Engineer: The target is a helix-turn-helix DNA binding domain protein from Caudoviricetes, the tailed phages.

Target sequence: MTCTECGRSAVARNLCGTCYSRISTRQKAYGRWESRYVPAEPVREHLQALRAAGVDNKTLMDAGVHRTAITYLLYGRGGKPPSQSILRATADKILAVPVPHDQFEYTNAAVSVVAVGTARRLRALVAYGYPQRDLCARIGQSTGWCSDVVTGRSEHVTASSARAVADLFTQLQMVPGTDRRARRRAKARGWLPPLAWDEDRIDDPTYEPEVVQTPRTPEDDFTDFEYLISSGVGVEAACARLGLAPNSLKRKYERHGRRVPAALVPVAWRQRTVAS

The starting design is a 76-residue minibinder: PSEEEELRERVSQMIDRDLGVYPQYAELLEILREVARRTPPERVEEELRRRGRGFPEHVVKNLIRYHRILWAEVRR

Folding the sequences together gives this model.
Amino acid sequence: MTCTECGRSAVARNLCGTCYSRISTRQKAYGRWESRYVPAEPVREHLQALRAAGVDNKTLMDAGVHRTAITYLLYGRGGKPPSQSILRATADKILAVPVPHDQFEYTNAAVSVVAVGTARRLRALVAYGYPQRDLCARIGQSTGWCSDVVTGRSEHVTASSARAVADLFTQLQMVPGTDRRARRRAKARGWLPPLAWDEDRIDDPTYEPEVVQTPRTPEDDFTDFEYLISSGVGVEAACARLGLAPNSLKRKYERHGRRVPAALVPVAWRQRTVAS
Amino acid sequence: PSEEEELRERVSQMIDRDLGVYPQYAELLEILREVARRTPPERVEEELRRRGRGFPEHVVKNLIRYHRILWAEVRR
Repeated sequence: MTCTECGRSAVARNLCGTCYSRISTRQKAYGRWESRYVPAEPVREHLQALRAAGVDNKTLMDAGVHRTAITYLLYGRGGKPPSQSILRATADKILAVPVPHDQFEYTNAAVSVVAVGTARRLRALVAYGYPQRDLCARIGQSTGWCSDVVTGRSEHVTASSARAVADLFTQLQMVPGTDRRARRRAKARGWLPPLAWDEDRIDDPTYEPEVVQTPRTPEDDFTDFEYLISSGVGVEAACARLGLAPNSLKRKYERHGRRVPAALVPVAWRQRTVAS
Repeated sequence: PSEEEELRERVSQMIDRDLGVYPQYAELLEILREVARRTPPERVEEELRRRGRGFPEHVVKNLIRYHRILWAEVRR
């Protein structure tokens, strides 16, 4: 490389050290000096923070950062270490991408975030009785987008999409949906309804809520209780073996439209009146 | 009869309608229903935490939020 001003070996901007110093000093003296280059280290640190937070190259390219600039900044070029300087225009684009602290704190619609919490929330609402198609419509997304998120094909979503789904989840998580087909399909897939999820951990990919593989049904309790009573076990002992309070079991019969066994009524009544 | 007592009864009835949706949490929902009916709304969290000992903390926390949402709904 040779200096474009004097022909000696160039050290920066196609200028030798002497010519670079002279030209730089003149531009600074006019109060209009704006270096085309800035130190790379702060920009590299910011880029590393973005990558550690799960921001992918696609998000950076959508912000106008060329793929080669990412590679050169992190790894260098042609076996050489990364340069100590970077173009100001490129630095500005990288630095303009905020590091997510909480995926819901940003108003920047272009920032990409991990989709796992969004997928979990959509699945949970389907399990709660909301058809997936209706959820798509409510958040303003295509059915294809929703399918890609729910199935896990999309590993990332925009922050605005994640916020829209989180807002919808907050709105609907305590209002039962009415679609039995959605509930049955979600149950067949093992999708967990909203109450099963810890809101503080639903966005953590390593979190798995406890799942009961063979949950007892109310019918199991009724069958076992009736068997124990017919076998001569006392009501309080039978309830204790099943891990149920007598009043709770009576209410379970009533809630499921079953005739409450006569032997259970006086015992459940005594338990209720003692609580006063 | 106090307006608050009527609203508490309405919240309790709304909770009752959801009992069949969550059979795995029916016992805790029954506790919440009783607490919501008998307790001023500002004390429901304290009472549910007290009676909800032995249940997963995140489920109790979810039900506290559930009650707040229902209470806001009945007040408009």

Where does it sit?

Analyst: Against a patch of target helices and loops that includes Tyr128, Met174, Pro176, Leu195 and an acidic stretch from Asp198 to Asp200. The binder meets it with helix 1, the following loop and helix 4. All structures and binding outcomes here come from computed predictions of the interface, not measurements.

Engineer: What does the first trial, R65A in helix 4, do?

Analyst: Predicted binding is about unchanged. Binder Arg65 forms a salt bridge with target Glu199, whereas alanine only grazes target Met174. The binder repositions and its Pro56 meets target Glu210. The bridge appears dispensable.

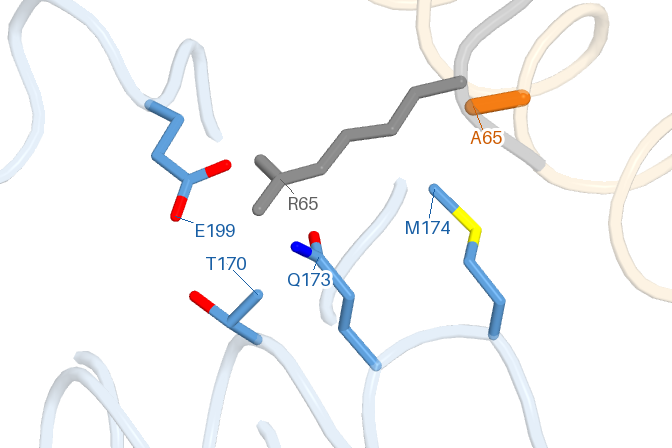
R65A near target Met174 and Glu199, with the old side chain gray, the new one orange and target residues blue. In every panel, a dashed line is a polar contact in that particular model; the text goes by what most predictions agree on, which may be fewer bonds.

Engineer: What about L29I in helix 2?

Analyst: It makes no appreciable difference to predicted binding. Binder Leu29 has no stable contact, and isoleucine just brushes target Leu195. Binder Val21 also reaches target Arg183, without evident benefit.

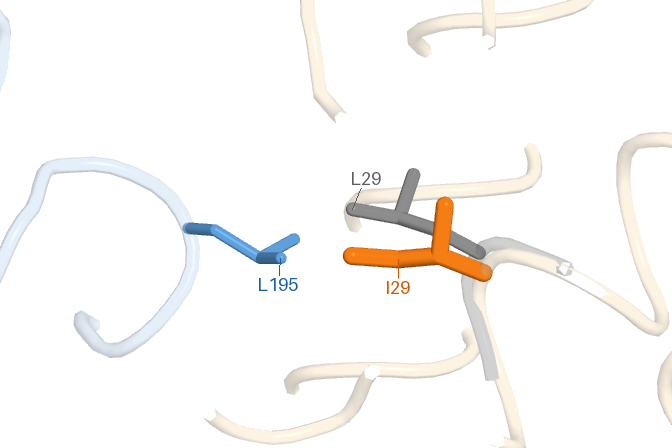
L29I beside target Leu195.

Engineer: And Y25V/E30K, in the loop and helix 2?

Analyst: The complex is predicted to be about as stable. Shrinking binder Tyr25 removes its contact with target Leu195, while Lys30, replacing an unengaged glutamate, pairs with target Asp224. The binder settles differently and picks up other contacts, so gains may offset losses.

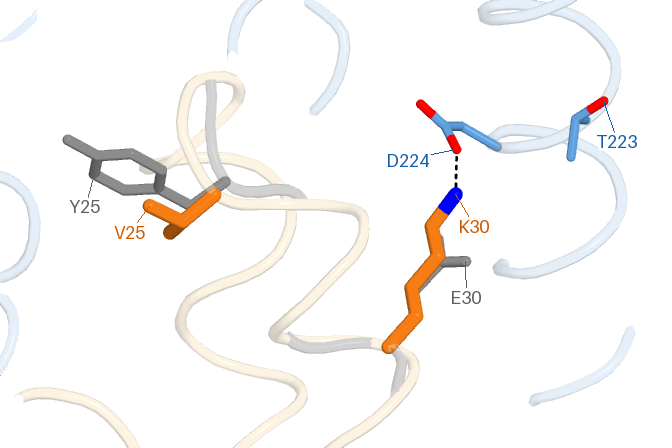
Y25V/E30K with target Thr223 and Asp224.

Engineer: How does Y22H/H58Y fare?

Analyst: Predicted binding holds level. Binder Tyr22 lies against target Tyr128, Pro193 and Leu195, but the smaller histidine keeps only Pro193. In helix 4, binder Tyr58 retains histidine's contacts with target Ala196 and Asp198, and adds Trp197 and a hydrogen bond to the Glu210 backbone. With the binder also moving, the swaps cannot be judged separately.

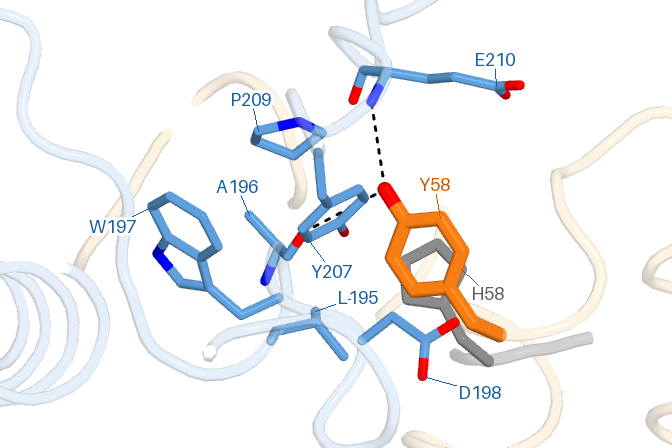
H58Y with target Ala196, Trp197, Asp198 and Glu210.

Engineer: What happens with R51K in helix 3?

Analyst: The prediction hardly moves. Neither side chain holds a target contact, and the swap preserves the positive charge.

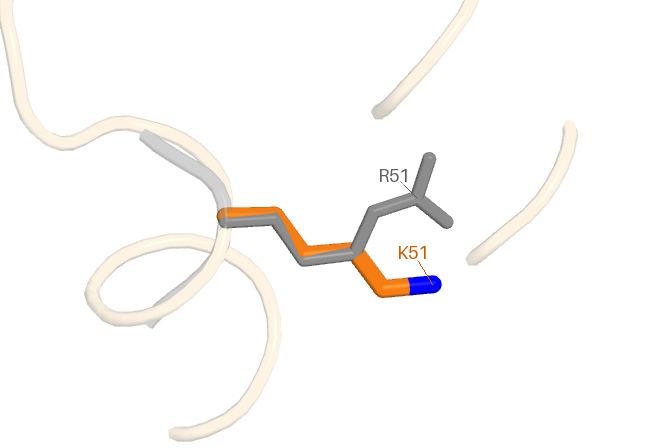
R51K, with no target residue close enough to draw.

Engineer: And V21R in helix 1?

Analyst: That is predicted to destabilize the complex. Binder Val21 rests against target Tyr128. With arginine, the binder cannot be placed reliably, so its contacts are unknown. A long, charged side chain may be a poor fit beside that ring.

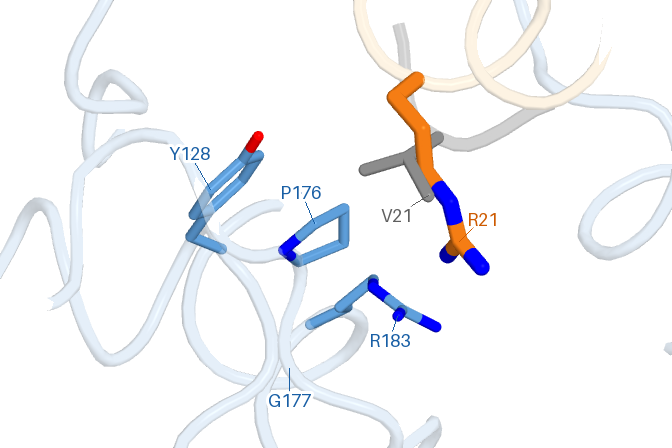
V21R near target Tyr128, Pro176 and Arg183.

Engineer: What does Y22F/Y66F give?

Analyst: Much the same predicted binding. Both rings lose their hydroxyls and the binder adjusts. Its Phe22 keeps target Tyr128 and Pro193, trading Leu195 for Ala127, while its Phe66 keeps target Met174 and adds Gln173 and Leu195. In this design, the rings seem sufficient.

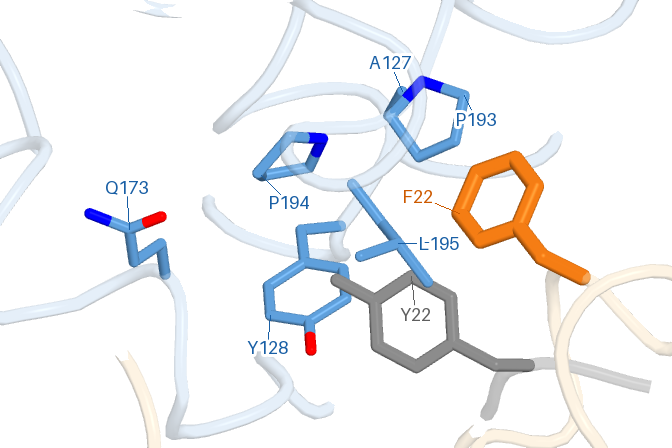
Y22F with target Ala127, Tyr128, Pro193 and Leu195.

Engineer: What about E30W?

Analyst: It is predicted to bind neither more tightly nor more weakly. Although the binder moves, its Trp30 finds no lasting partner, just like the glutamate. Bulk presumably needs a surface to cover.

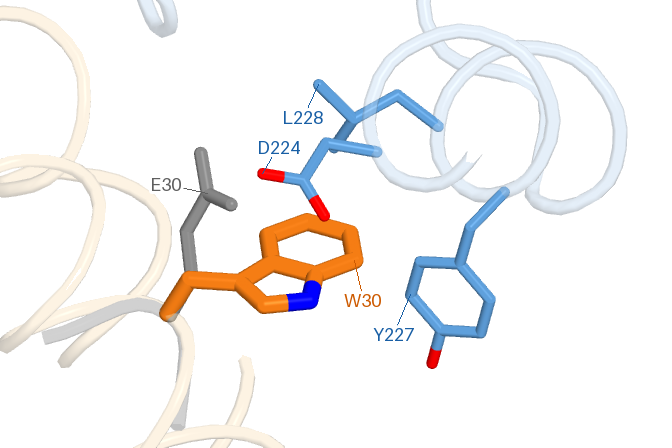
E30W with target Asp224, Tyr227 and Leu228.

Engineer: And R65M?

Analyst: Predicted stability stays level. The binder's salt bridge to target Glu199 goes, its placement changes, and methionine only skims target Met174. As with alanine, losing this charge costs little. The starting design is still the current lead.

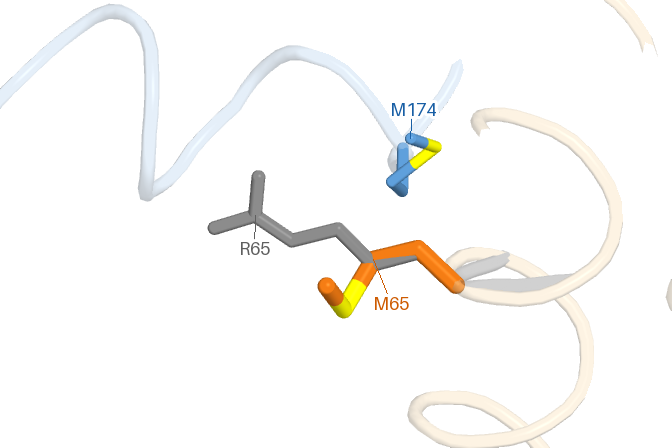
R65M beside target Met174.

Engineer: How does D18F/E34L, in helices 1 and 2, turn out?

Analyst: It is predicted to bind far more tightly and becomes the current lead. Binder Asp18 touches target Pro176, while phenylalanine covers both Pro176 and Met174. Replacing a carboxylate with a ring plausibly suits this nonpolar surface. Binder Tyr66 also gains a hydrogen bond to target Gln173. Binder position 34 makes no steady contact either way, but leucine could help the fold, so the credit belongs to the pair.

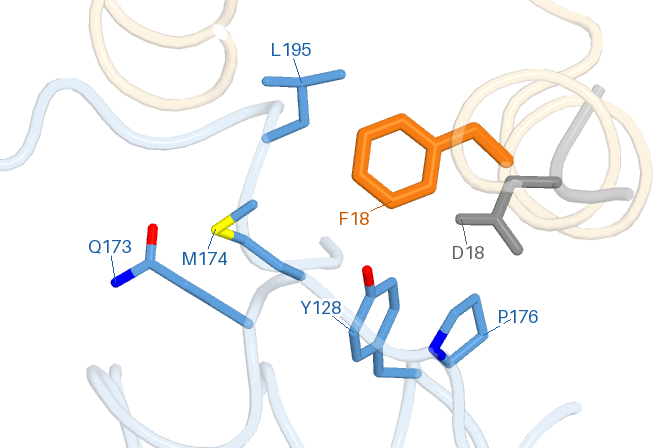
D18F with target Met174, Pro176 and Leu195.

Engineer: On that lead, what does Y22F/N62Q do?

Analyst: The pair is predicted to destabilize the complex greatly. Binder Phe22 keeps its packing but loses tyrosine's hydrogen bond to the target's Leu195 backbone. In helix 4, binder Asn62 bonds to the target's Trp197 backbone, whereas the longer glutamine bonds to Gln173 and Glu199. The binder is displaced, and its Val21 leaves target Tyr128. Y22F was tolerated earlier, which casts suspicion on N62Q, though the surrounding sequence differs.

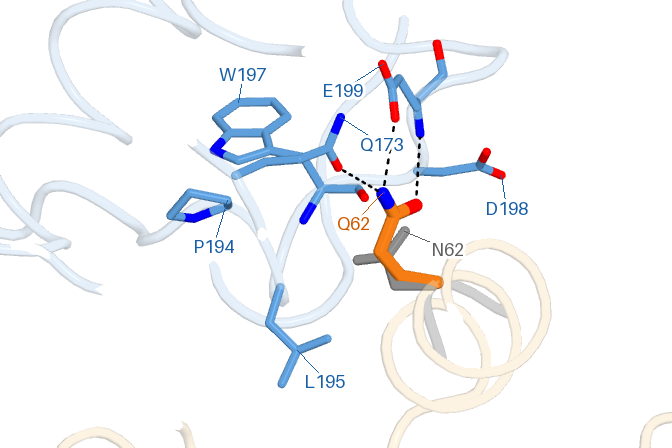
N62Q with target Gln173, Leu195, Trp197 and Glu199.

Engineer: What about I69R in helix 4?

Analyst: This swap is predicted to stabilize the complex, and it joins the current lead. Binder Ile69 touches only target Met174. Arginine keeps that contact and hydrogen bonds to target Gln173 and the Thr170 backbone. Its hydrocarbon stem and polar tip seem to suit this mixed surface. Binder Arg17 also bonds to the target's Met174 backbone, while binder Arg65 and Tyr66 give up their bonds to Gln173.

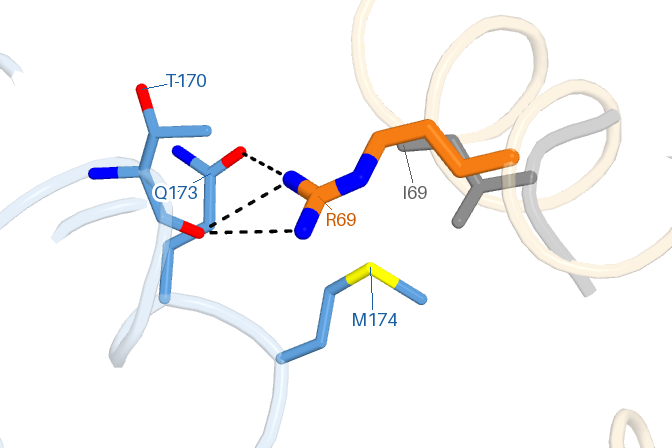
I69R with target Thr170, Gln173 and Met174.

Engineer: And K61G/R69L?

Analyst: Together they are predicted to bind more weakly. Glycine removes binder Lys61's salt bridges to target Asp198 and Asp200, and may loosen helix 4. Binder Leu69 keeps target Met174 but cannot make arginine's hydrogen bonds. Either swap could be responsible.

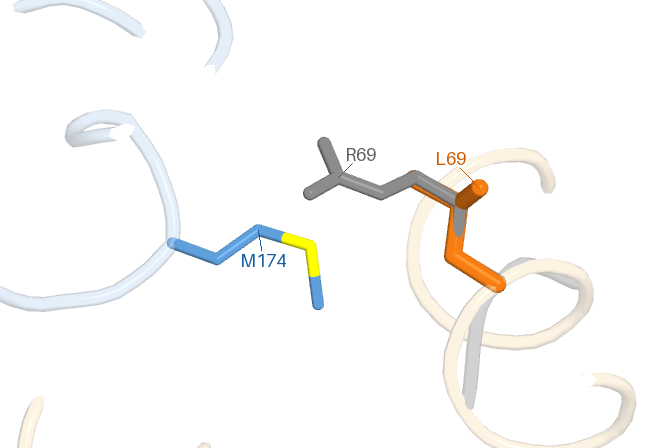
R69L beside target Met174.

Engineer: What comes of Y25I?

Analyst: Weaker binding is predicted. Binder Tyr25 lies against target Leu195, which isoleucine scarcely reaches, and binder Phe18 loses Leu195 too. The ring may help hold this cluster together. Valine was tolerated here, but alongside E30K and in a repositioned starting design, so the ring's value seems to depend on context.

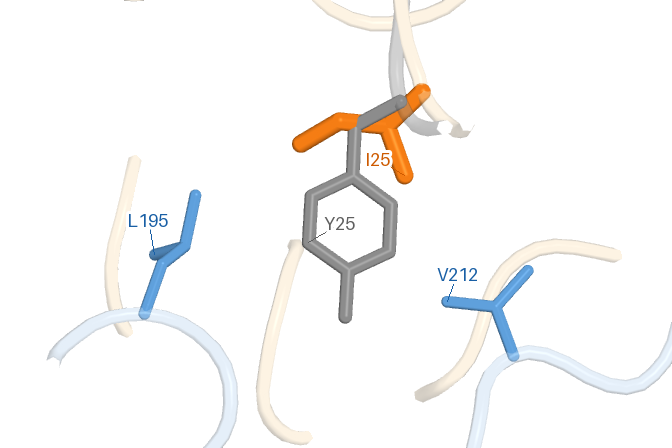
Y25I with target Leu195 and Val212.

Engineer: How about Y66E?

Analyst: The complex is predicted to be strongly destabilized. Binder Tyr66 spans target Gln173, Met174 and Leu195, while glutamate retains only Met174. The binder slips, its Leu63 leaving target Leu195 and its Arg69 losing the bond to target Thr170. Since phenylalanine was tolerated in an earlier pair, the likely cause is exchanging a ring for a charge on a nonpolar patch.

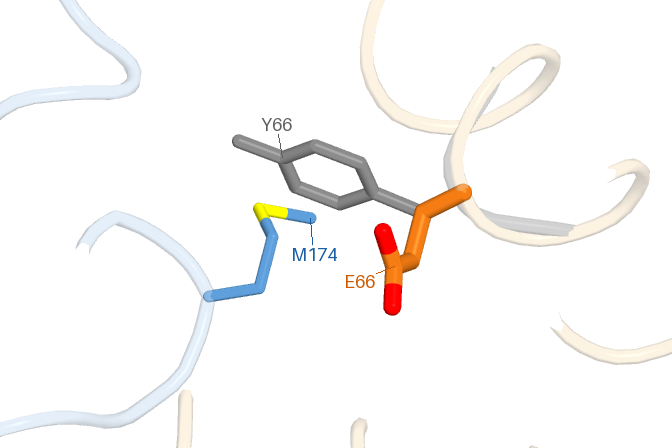
Y66E beside target Met174.

Engineer: And L63F in helix 4?

Analyst: It is predicted to bind more weakly. Both side chains touch target Leu195, but with phenylalanine, binder Phe18 loses that residue and binder Asn62 loses the bond to its backbone. The larger ring may crowd its neighbors.

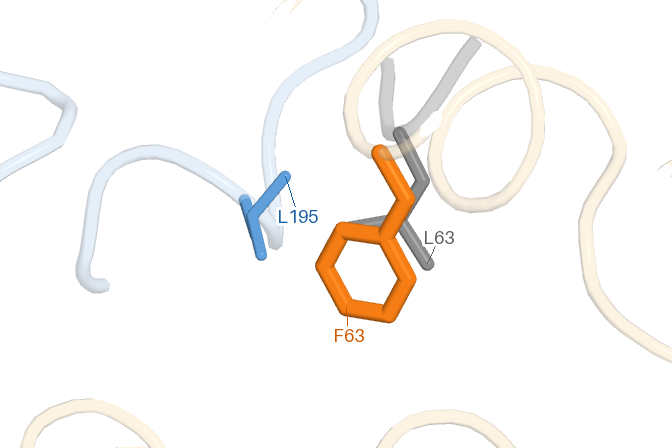
L63F beside target Leu195.

Engineer: Which design comes out best overall?

Analyst: The one carrying D18F/E34L/I69R. It is predicted to bind far more tightly than the start, with a confidently modelled interface.

Final sequence: PSEEEELRERVSQMIDRFLGVYPQYAELLEILRLVARRTPPERVEEELRRRGRGFPEHVVKNLIRYHRRLWAEVRR

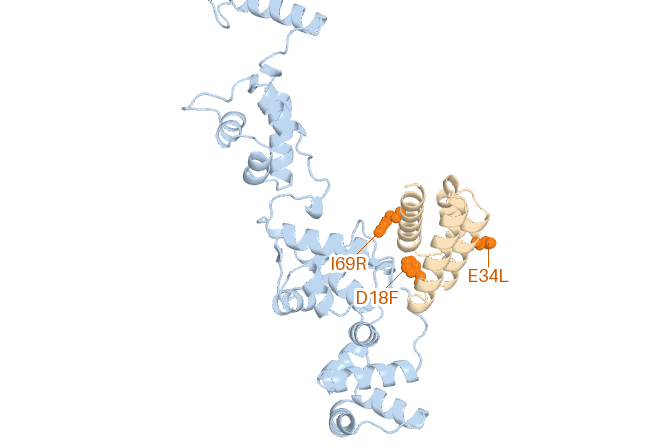
The final complex, with the target pale blue, the binder pale orange and side chains that differ from the start as orange spheres.

Engineer: What does this target want from a binder?

Analyst: The predictions favor a fitted nonpolar core over target Tyr128, Met174, Pro176 and Leu195. On the binder, that means aromatic rings at 18, 22, 25 and 66, a small nonpolar residue at 21, and leucine at 63.

Around the core, they favor polar side chains with the right reach. Binder His58 and Asn62 bond to the target backbone from Leu195 to Trp197, Lys61 pairs with target Asp198 and Asp200, and Arg69 engages target Thr170 and Gln173. Support for binder positions 18, 22, 58, 61 and 62 rests on contacts and paired swaps, so it is less certain.

The predictions disfavor arginine at binder position 21, glutamate at 66, extra bulk at 63, a smaller residue at 25 in the final design, and probably a longer amide at 62. Swaps at 29, 30, 51 and 65 offer little predicted gain.